# Reshaping a minibinder against YbbA

The target was the uncharacterized protein YbbA from Bacillus subtilis.

Target sequence: MKGSLSEHKAGNRRFTLYLPPSYSTDSGGFPAVYVQDGSSLFQNQIELLESAFQQQRLPELVLIGIEPENRLDEYTPWPAASLSDRFTDFGGMGYHYLSDITNQFIPLIEENWNVTREPQSRGMIGASLGGLISMFAILKYPSMFGKIGSISGSYWYENAAETIHISSLKPGTARVFMSIGSEEGREKQSIQRHMLKKTKQVHQSLKEKGFTEDQLCLSIEKGAVHHHKYFCKQFINALEWLYGKNRSTL

Starting minibinder sequence: MDIEILVVQLFNDGSDEEIGDSEVRVRYRLDGELKFSVIEASELEGITLDNIMDKEALRAAVQAYLESQ

Predicted starting complex, target first:
């Protein structure tokens, strides 16, 4: 690894910071990507990421892995019953979480590290419930994040797809990458069996709002299931689509 | 061998019906070096669907698992 990886705390919020190989406080800022579930999506593929930087498929990025304090509370936008008696209900503290990230955490990061501060460069990416809450970041804070990655997003969540559909979200608020495996949810008995259908519905809702092909991507990975290895693959694809220098307009 | 667990995260969206459906994500230091592992919950001794949400039980089982590797 030519960059660096370090652990930090800001109050009660733990985070993992990746600094790219050319990181310097004396240069112009680096794009910052805020990643749900800490470093889970990137820690074991830093060398693959740095190869993309070296090959100029990606600009160098600062990655900030945000650790949830309570994942079922912080990654859900409103309360809902659990899907199994063995688990606690979804606490629905997602808007409080997004408020803390936007009003406290991001300002602290931007004050202490050399990152760009323009919304169009600030990304938020997550998988599963992390993908759900990352989408809700642009509904709640439409001027903060110009790039969203929603990997295998939990759009089965009660009323989530409907809320996005009826929202006033405007095209141009952000560039949105969505991905889902073609086999996700097939084995589930709960409302999670609808994740592929719900993901397609959300994508269609965004298209109906006027998001263009330059602003919205849905990638369906044939044969993929709801599993960490596919989330990691799609994390790299999300970064390349959101930040890549090989865009058709170049 | 010095193992310091930093984070233990159950990756479960609230619907697992069997212990083999659950993954535990662990960030830790091994002799000071940052490591990340995904562990199938079925590999964790003493963990069942009845106690998998108990953070202290889960952390203890992960410590024992990592020490056995």
């Amino acid at each position: 690894m030519k960059g660096s990886l370090s652990e930090h705390k800001a109050g009660n919020r733990r985070f993992t910071l990746y600094l790219p190989p050319s990181y310097s406080t004396d240069s112009g800022g680096f794009p910052a990507v805020y990643v749900q579930d800490g470093s889970s999506l990137f820690q074991n593929q830093i060398e693959l990421l740095e190869s993309a930087f070296q090959q100029q498929r990606l600009p160098e990025l600062v990655l900030i892995g945000i650790e949830p304090e309570n994942r079922l509370d912080e990654y859900t936008p409103w309360p809902a019953a659990s899907l199994s008696d063995r688990f606690t209900d979804f606490g629905g503290m997602g808007y409080h979480y997004l408020s803390d990230i936007t009003n406290q955490f991001i300002p602290l990061i931007e004050e202490n590290w050399n990152v760009t501060r323009e919304p169009q460069s600030r990304g938020m990416i997550g998988a599963s419930l992390g993908g759900l809450i990352s989408m809700f970041a642009i509904l709640k804070y439409p001027s903060m994040f110009g790039k969203i990655g929603s990997i295998s997003g939990s759009y089965w969540y009660e009323n989530a797809a409907e809320t996005i559909h009826i929202s006033s979200l405007k095209p141009g608020t952000a560039r949105v990458f969505m991905s889902i495996g073609s086999e996700e949810g097939r084995e589930k008995q709960s409302i999670q069996r609808h994740m592929l259908k719900k993901t397609k519905q959300v994508h269609q809702s965004l298209k109906e709002k006027g998001f263009t092909e330059d602003q919205l991507c849905l990638s369906i990975e044939k044969g993929a299931v709801h599993h960490h290895k596919y989330f990691c693959k799609q994390f790299i694809n999300a970064l390349e689509w959101l930040y890549g220098k090989n865009r058709s307009t170049l | 061998m010095d193992i310091e667990i930093l984070v233990v995260q159950l990756f479960n969206d609230g619907s697992d019906e069997e212990i083999g459906d659950s993954e535990v994500r662990v960030r830790y230091r091994l002799d000071g070096e940052l490591k990340f592992s995904v562990i199938e919950a079925s590999e964790l001794e003493g963990i069942t669907l009845d106690n998998i949400m108990d953070k202290e039980a889960l952390r203890a089982a992960v410590q024992a698992y990592l020490e056995s590797q």

Every structure and every effect on binding described here was computed, not measured.

## The second strand and a distant loop

In trial 1, grafting R25Y onto the starting design slightly improved its predicted grip. On the binder's second strand, arginine had only grazed the target's S40, H228 and F231. Tyrosine settled against S40 and H228 and hydrogen-bonded to the histidine, suggesting that an uncharged side chain suited this spot better. This design became the reference, the best so far and the base for further swaps.

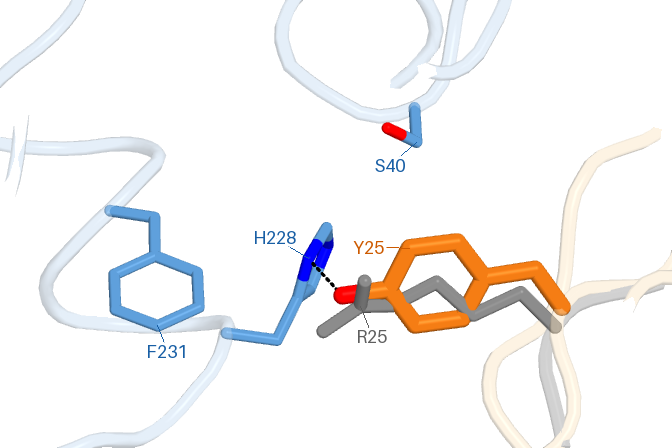
R25Y beside target S40, H228 and F231, with the old side chain gray, the new one orange and the target's residues blue. Here and below, any dashes link polar atoms that lie close in one sampled model; the discussion ignores those that don't recur across predictions.

When L49F was introduced in trial 2, predicted binding held steady. Leucine, in a loop far along the binder's chain, had rested on the target's R86. The larger phenylalanine reached the target's F87 too, but the binder's M53 lost touch with that ring, so one contact may simply have replaced another. The reference kept its leucine.

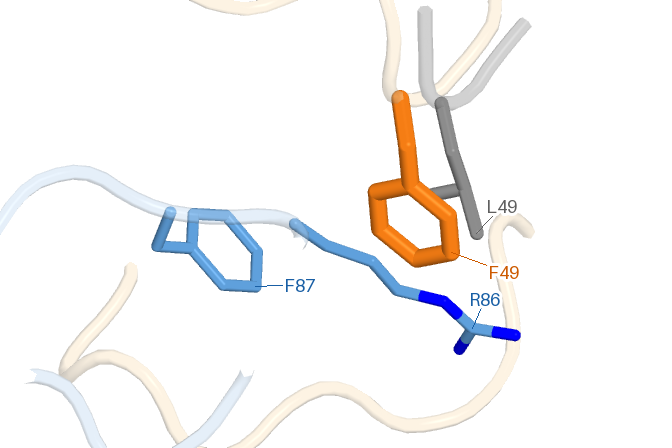
L49F beside target R86 and F87.

## The strands near target E67 and the loop after the first strand

Swapping in V7T+R27F+E40D in trial 3 gave a stronger predicted binder. On the first strand, valine had leaned on the target's R14 and E67; threonine, similar in size but bearing a hydroxyl, hydrogen-bonded to both. On the second strand, position 27 gave up a salt bridge to E67 and laid a ring against the target's S39, S40 and E67. Neither acid at position 40, on the third strand, made a lasting contact. The trial could not divide the credit, and all three swaps entered the reference.

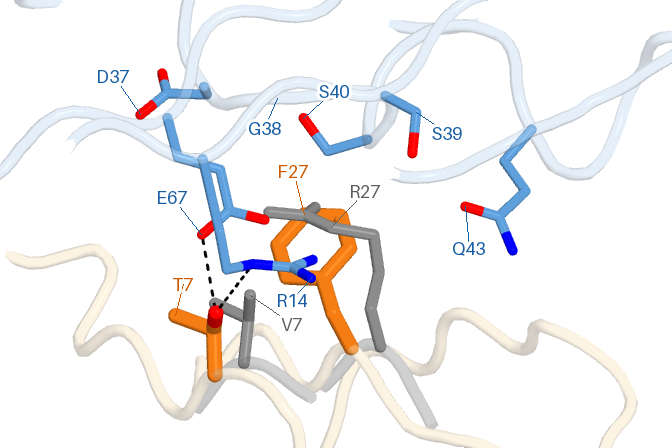
R27F and V7T among target R14, S39, S40 and E67.

The computed outcome of F11M+D13T+R29K, in trial 4, was a complex about as stable as before. The binder's F11, on the first strand, had touched the target's D37, R71, S128 and F231, and methionine kept only R71. In the following loop, D13 had formed a salt bridge with R71 and a hydrogen bond with S128, whereas threonine lay against the target's F87. Lysine at 29, on the second strand, preserved a salt bridge to the target's E7. The contacts did not explain why such losses cost so little. The reference stood.

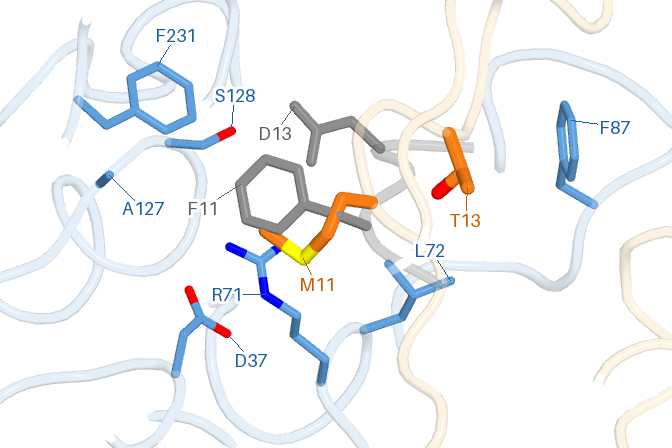
D13T and F11M among target D37, R71, F87, S128 and F231.

Grafting N12I+S15Q onto the reference in trial 5 left its modelled grip unchanged. Both sat in that same loop. Isoleucine kept asparagine's contact with the target's F87, added L72 and made a backbone hydrogen bond to R71. Glutamine traded serine's hydrogen bond to the target's Q192 for a wider footprint, spreading from L83 to S82, S84, F87 and F90. Touching more surface brought no clear advantage, and neither swap was kept.

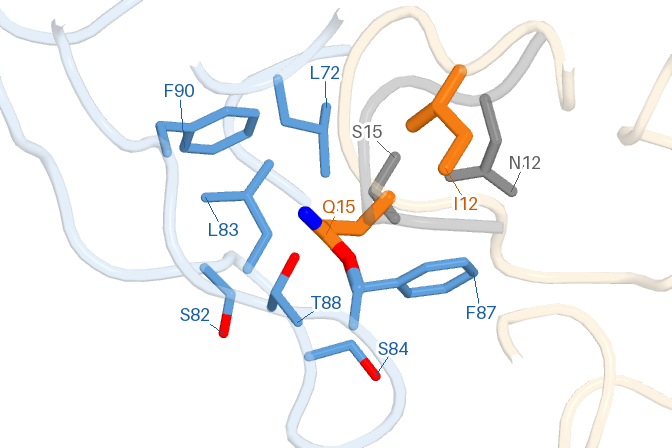
S15Q and N12I near target L72, L83, S84, F87 and F90.

When G14L went into the loop in trial 6, predicted binding stayed level. Glycine, having no side chain, had hardly met the target. Leucine reached a hydrophobic patch formed by the target's L72, F87 and F90, and its backbone hydrogen-bonded to that of S84. Losses elsewhere, including the binder's N12 contact with F87, may have offset the gain. Glycine stayed.

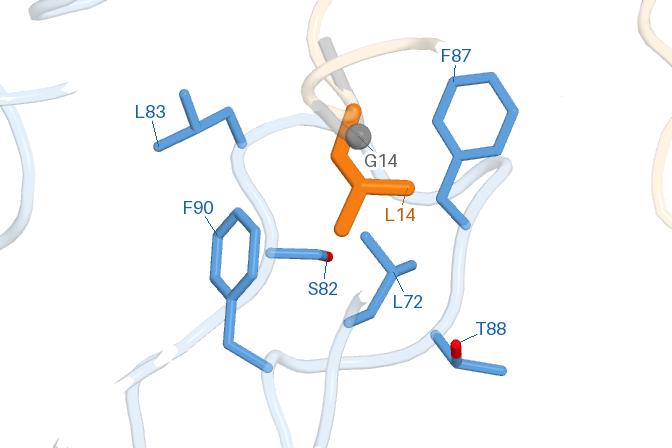
G14L beside target L72, F87 and F90.

## The surfaces around target S40 and F87

Swapping in Y25L+F36T in trial 7 left an equally good predicted binder. Leucine lost tyrosine's hydrogen bond to the target's H228 and nestled against D37 and S40. On the binder's third strand, threonine lost phenylalanine's contact with H228, but stayed against the target's S40 and Q43, hydrogen-bonded to S39 and Q43, and kept the backbone bond to N44. The rings thus seemed replaceable, at least as this pair. The reference was unchanged.

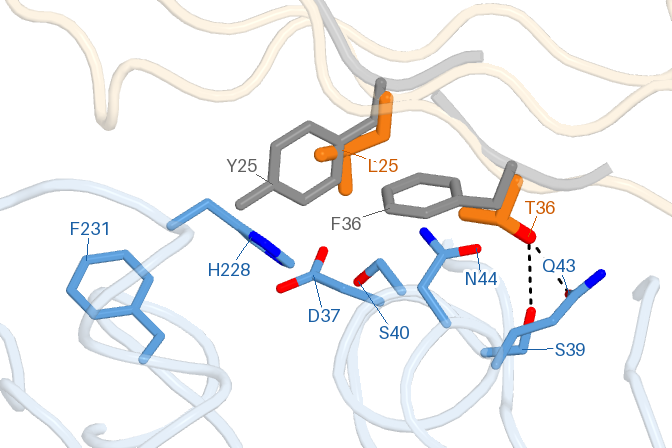
F36T and Y25L among target D37, S39, S40, Q43, N44 and H228.

The outcome of E17Y+M53Q, in trial 8, was no real change in computed stability. Both were loop swaps. Glutamate at 17 had touched the target's Q189, while tyrosine lay against F87 instead. Glutamine at 53 kept methionine's contact with F87 and added a hydrogen bond to the backbone of the target's R86. Gathering more side chains around F87 again earned nothing, and the pair was left behind.

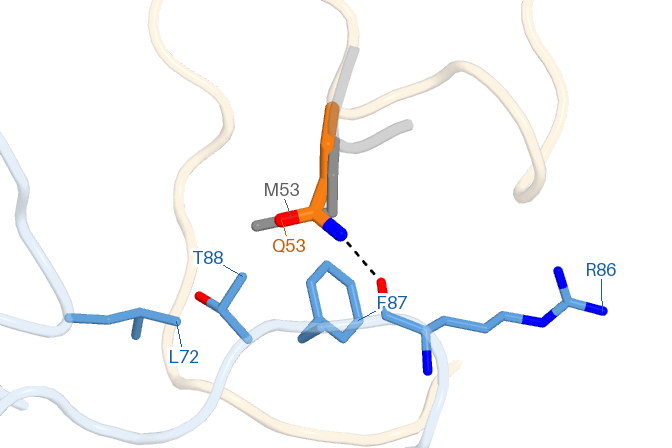
M53Q beside target R86 and F87.

## The polar patch at target E7 and E67, and the site around L129

Grafting T7H+D13T onto the reference in trial 9 greatly loosened its predicted grip. Histidine still touched the target's E67 but lost threonine's hydrogen bonds to R14 and E67. At position 13, threonine gave up aspartate's links to the target's R71 and S128, stayed against W156 and hydrogen-bonded to Q192. Because D13T had been tolerated in trial 4, suspicion fell on the bulkier histidine, although the accompanying swaps differed and neither was tested alone. Both were discarded.

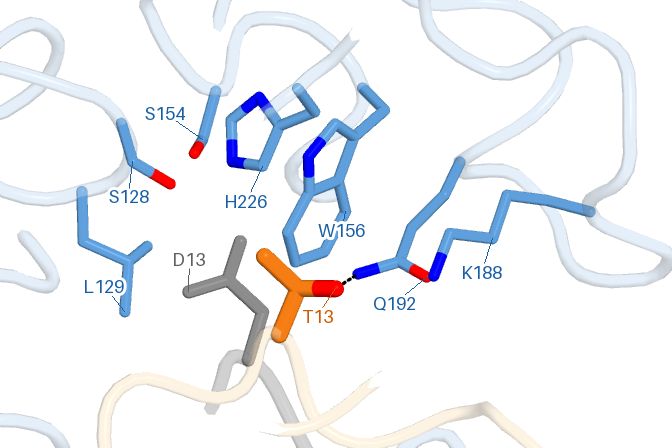
D13T among target S128, L129, W156 and Q192.

When F27R was introduced in trial 10, predicted binding declined slightly. The restored arginine formed salt bridges with the target's E7 and E67 and a hydrogen bond with T16, replacing the ring's fit against S39, S40 and E67. Charged groups must shed water to pair up, which may be why these bonds did not repay the lost packing. This lone reversal suggested that F27 had supplied some of the gain in trial 3, and the reference retained it.

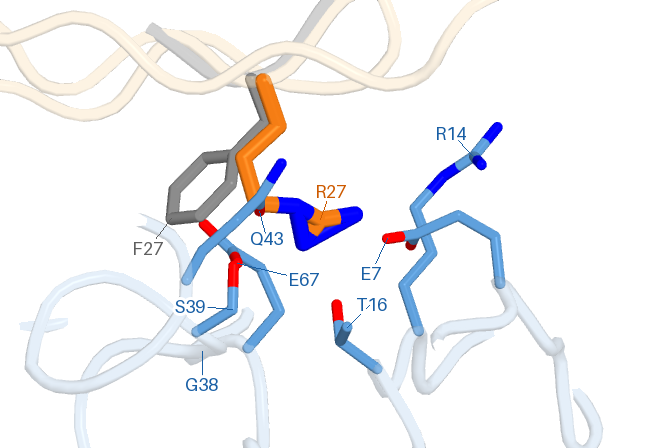
F27R near target E7, T16, S39 and E67.

Swapping in G14Y+R29H in trial 11 left expected binding about the same. Where glycine had offered almost nothing, tyrosine met the target's L72, F87, F90 and L129. Histidine at 29 replaced arginine's salt bridge to the target's E7 with a hydrogen bond. As with leucine at 14, filling the hydrophobic patch came with losses elsewhere, here at the binder's T7 and Q9. Neither swap was carried forward.

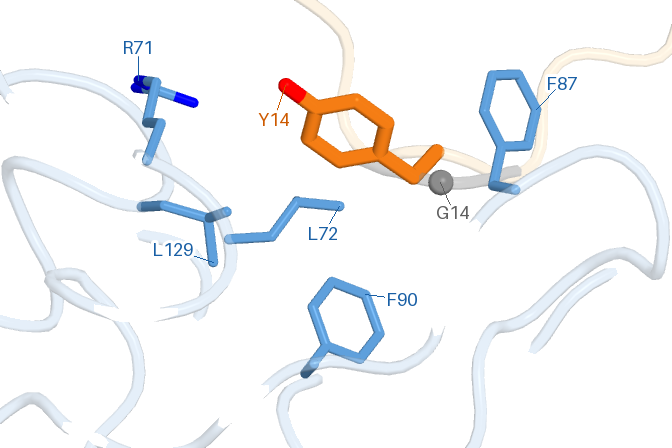
G14Y beside target L72, F87, F90 and L129.

The predicted outcome of Y25R+R29Y, in trial 12, was a much less stable complex. Arginine at 25 lost the target's H228, though it gained a salt bridge to D37 and a hydrogen bond to S40. Tyrosine at 29 scarcely reached the target's E7, to which arginine, lysine and histidine had all bonded. Since arginine at 25 had been only slightly inferior in trial 1, losing E7 plausibly contributed to the drop, but the pair could not be separated. The reference held.

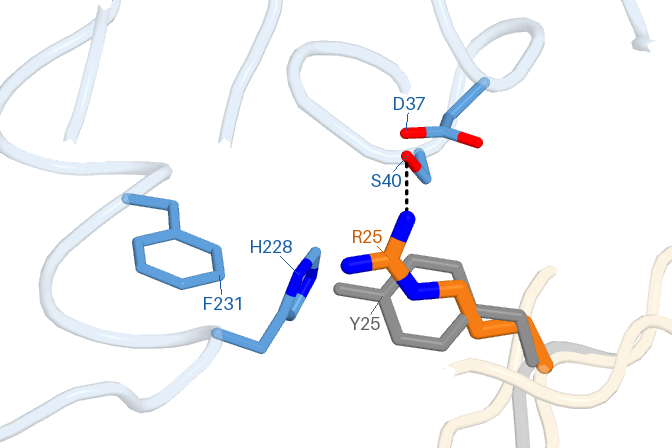
Y25R among target D37, S40, H228 and F231.

## The first and third strands and the loop by target K188

Grafting L6I+V38A onto the reference in trial 13 slightly tightened its modelled grip. On the first strand, leucine had only brushed the target's E7 and R14, while isoleucine rested against both. Its branching near the backbone also tends to suit a strand. On the third strand, the smaller alanine kept valine's contact with the target's H228. Contacts shifted in the binder's loop around D13 as well, so the source of the small gain remained uncertain. Both swaps joined the reference.

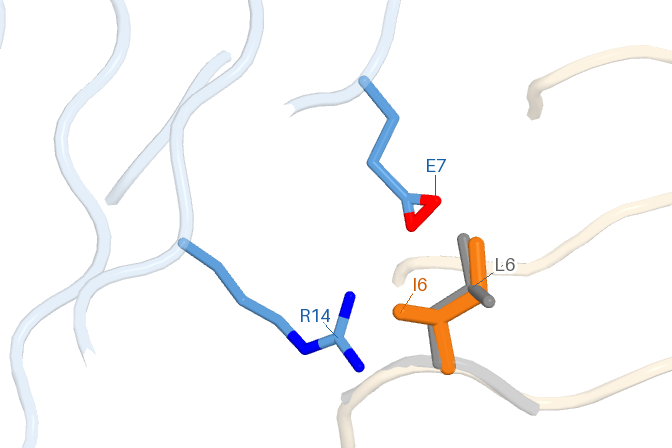
L6I beside target E7 and R14.

When S15G was introduced in trial 14, predicted binding held steady. This loop serine had hydrogen-bonded to the target's K188 and Q192, and glycine kept a link to K188 through its backbone. The binder's D13 lost its bonds to the target's R71, S128 and L129 but found Q192, suggesting that the loop had several comparable arrangements. Serine stayed.

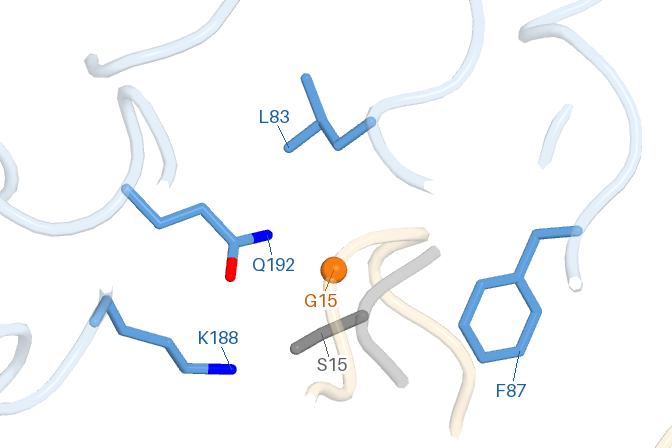
S15G near target L83, F87, K188 and Q192.

## The whole interface

The best design came from trial 13 and carried L6I+V7T+R25Y+R27F+V38A+E40D. It was predicted to bind far better than the start, and its interface was modelled with confidence.

Final sequence: MDIEIITVQLFNDGSDEEIGDSEVYVFYRLDGELKFSAIDASELEGITLDNIMDKEALRAAVQAYLESQ

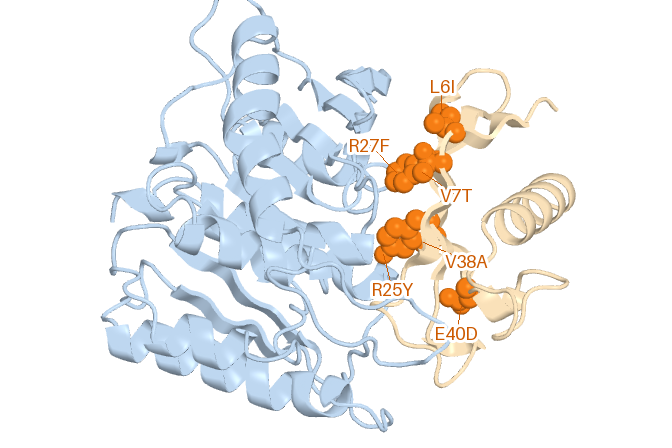
The whole final complex, with the target pale blue, the binder pale orange and the side chains that differ from the start as orange spheres.

What the predictions favored lay mainly on the binder's strands. Single swaps supported tyrosine over arginine at 25, against the target's S40 and H228, and phenylalanine over arginine at 27, against S39 and E67. Combined swaps pointed less firmly to a small hydrogen-bonding residue at 7, facing the target's E67, and a positive or hydrogen-bonding residue at 29 that could reach E7. Isoleucine at 6 with alanine at 38 helped slightly, while the binder's L34 and F36 held the third strand to the target's Q43 and N44 through backbone hydrogen bonds.

The binder's F11 and D13 made extensive contacts around the target's R71 and S128, though both proved replaceable in one combination. Extra bulk in the loops facing the target's F87 brought no predicted benefit. The choices to avoid were arginine at 27 and, much more strongly, the pairs T7H+D13T and Y25R+R29Y, each of which gave up polar bonds to the target's patch of E7, R14 and E67.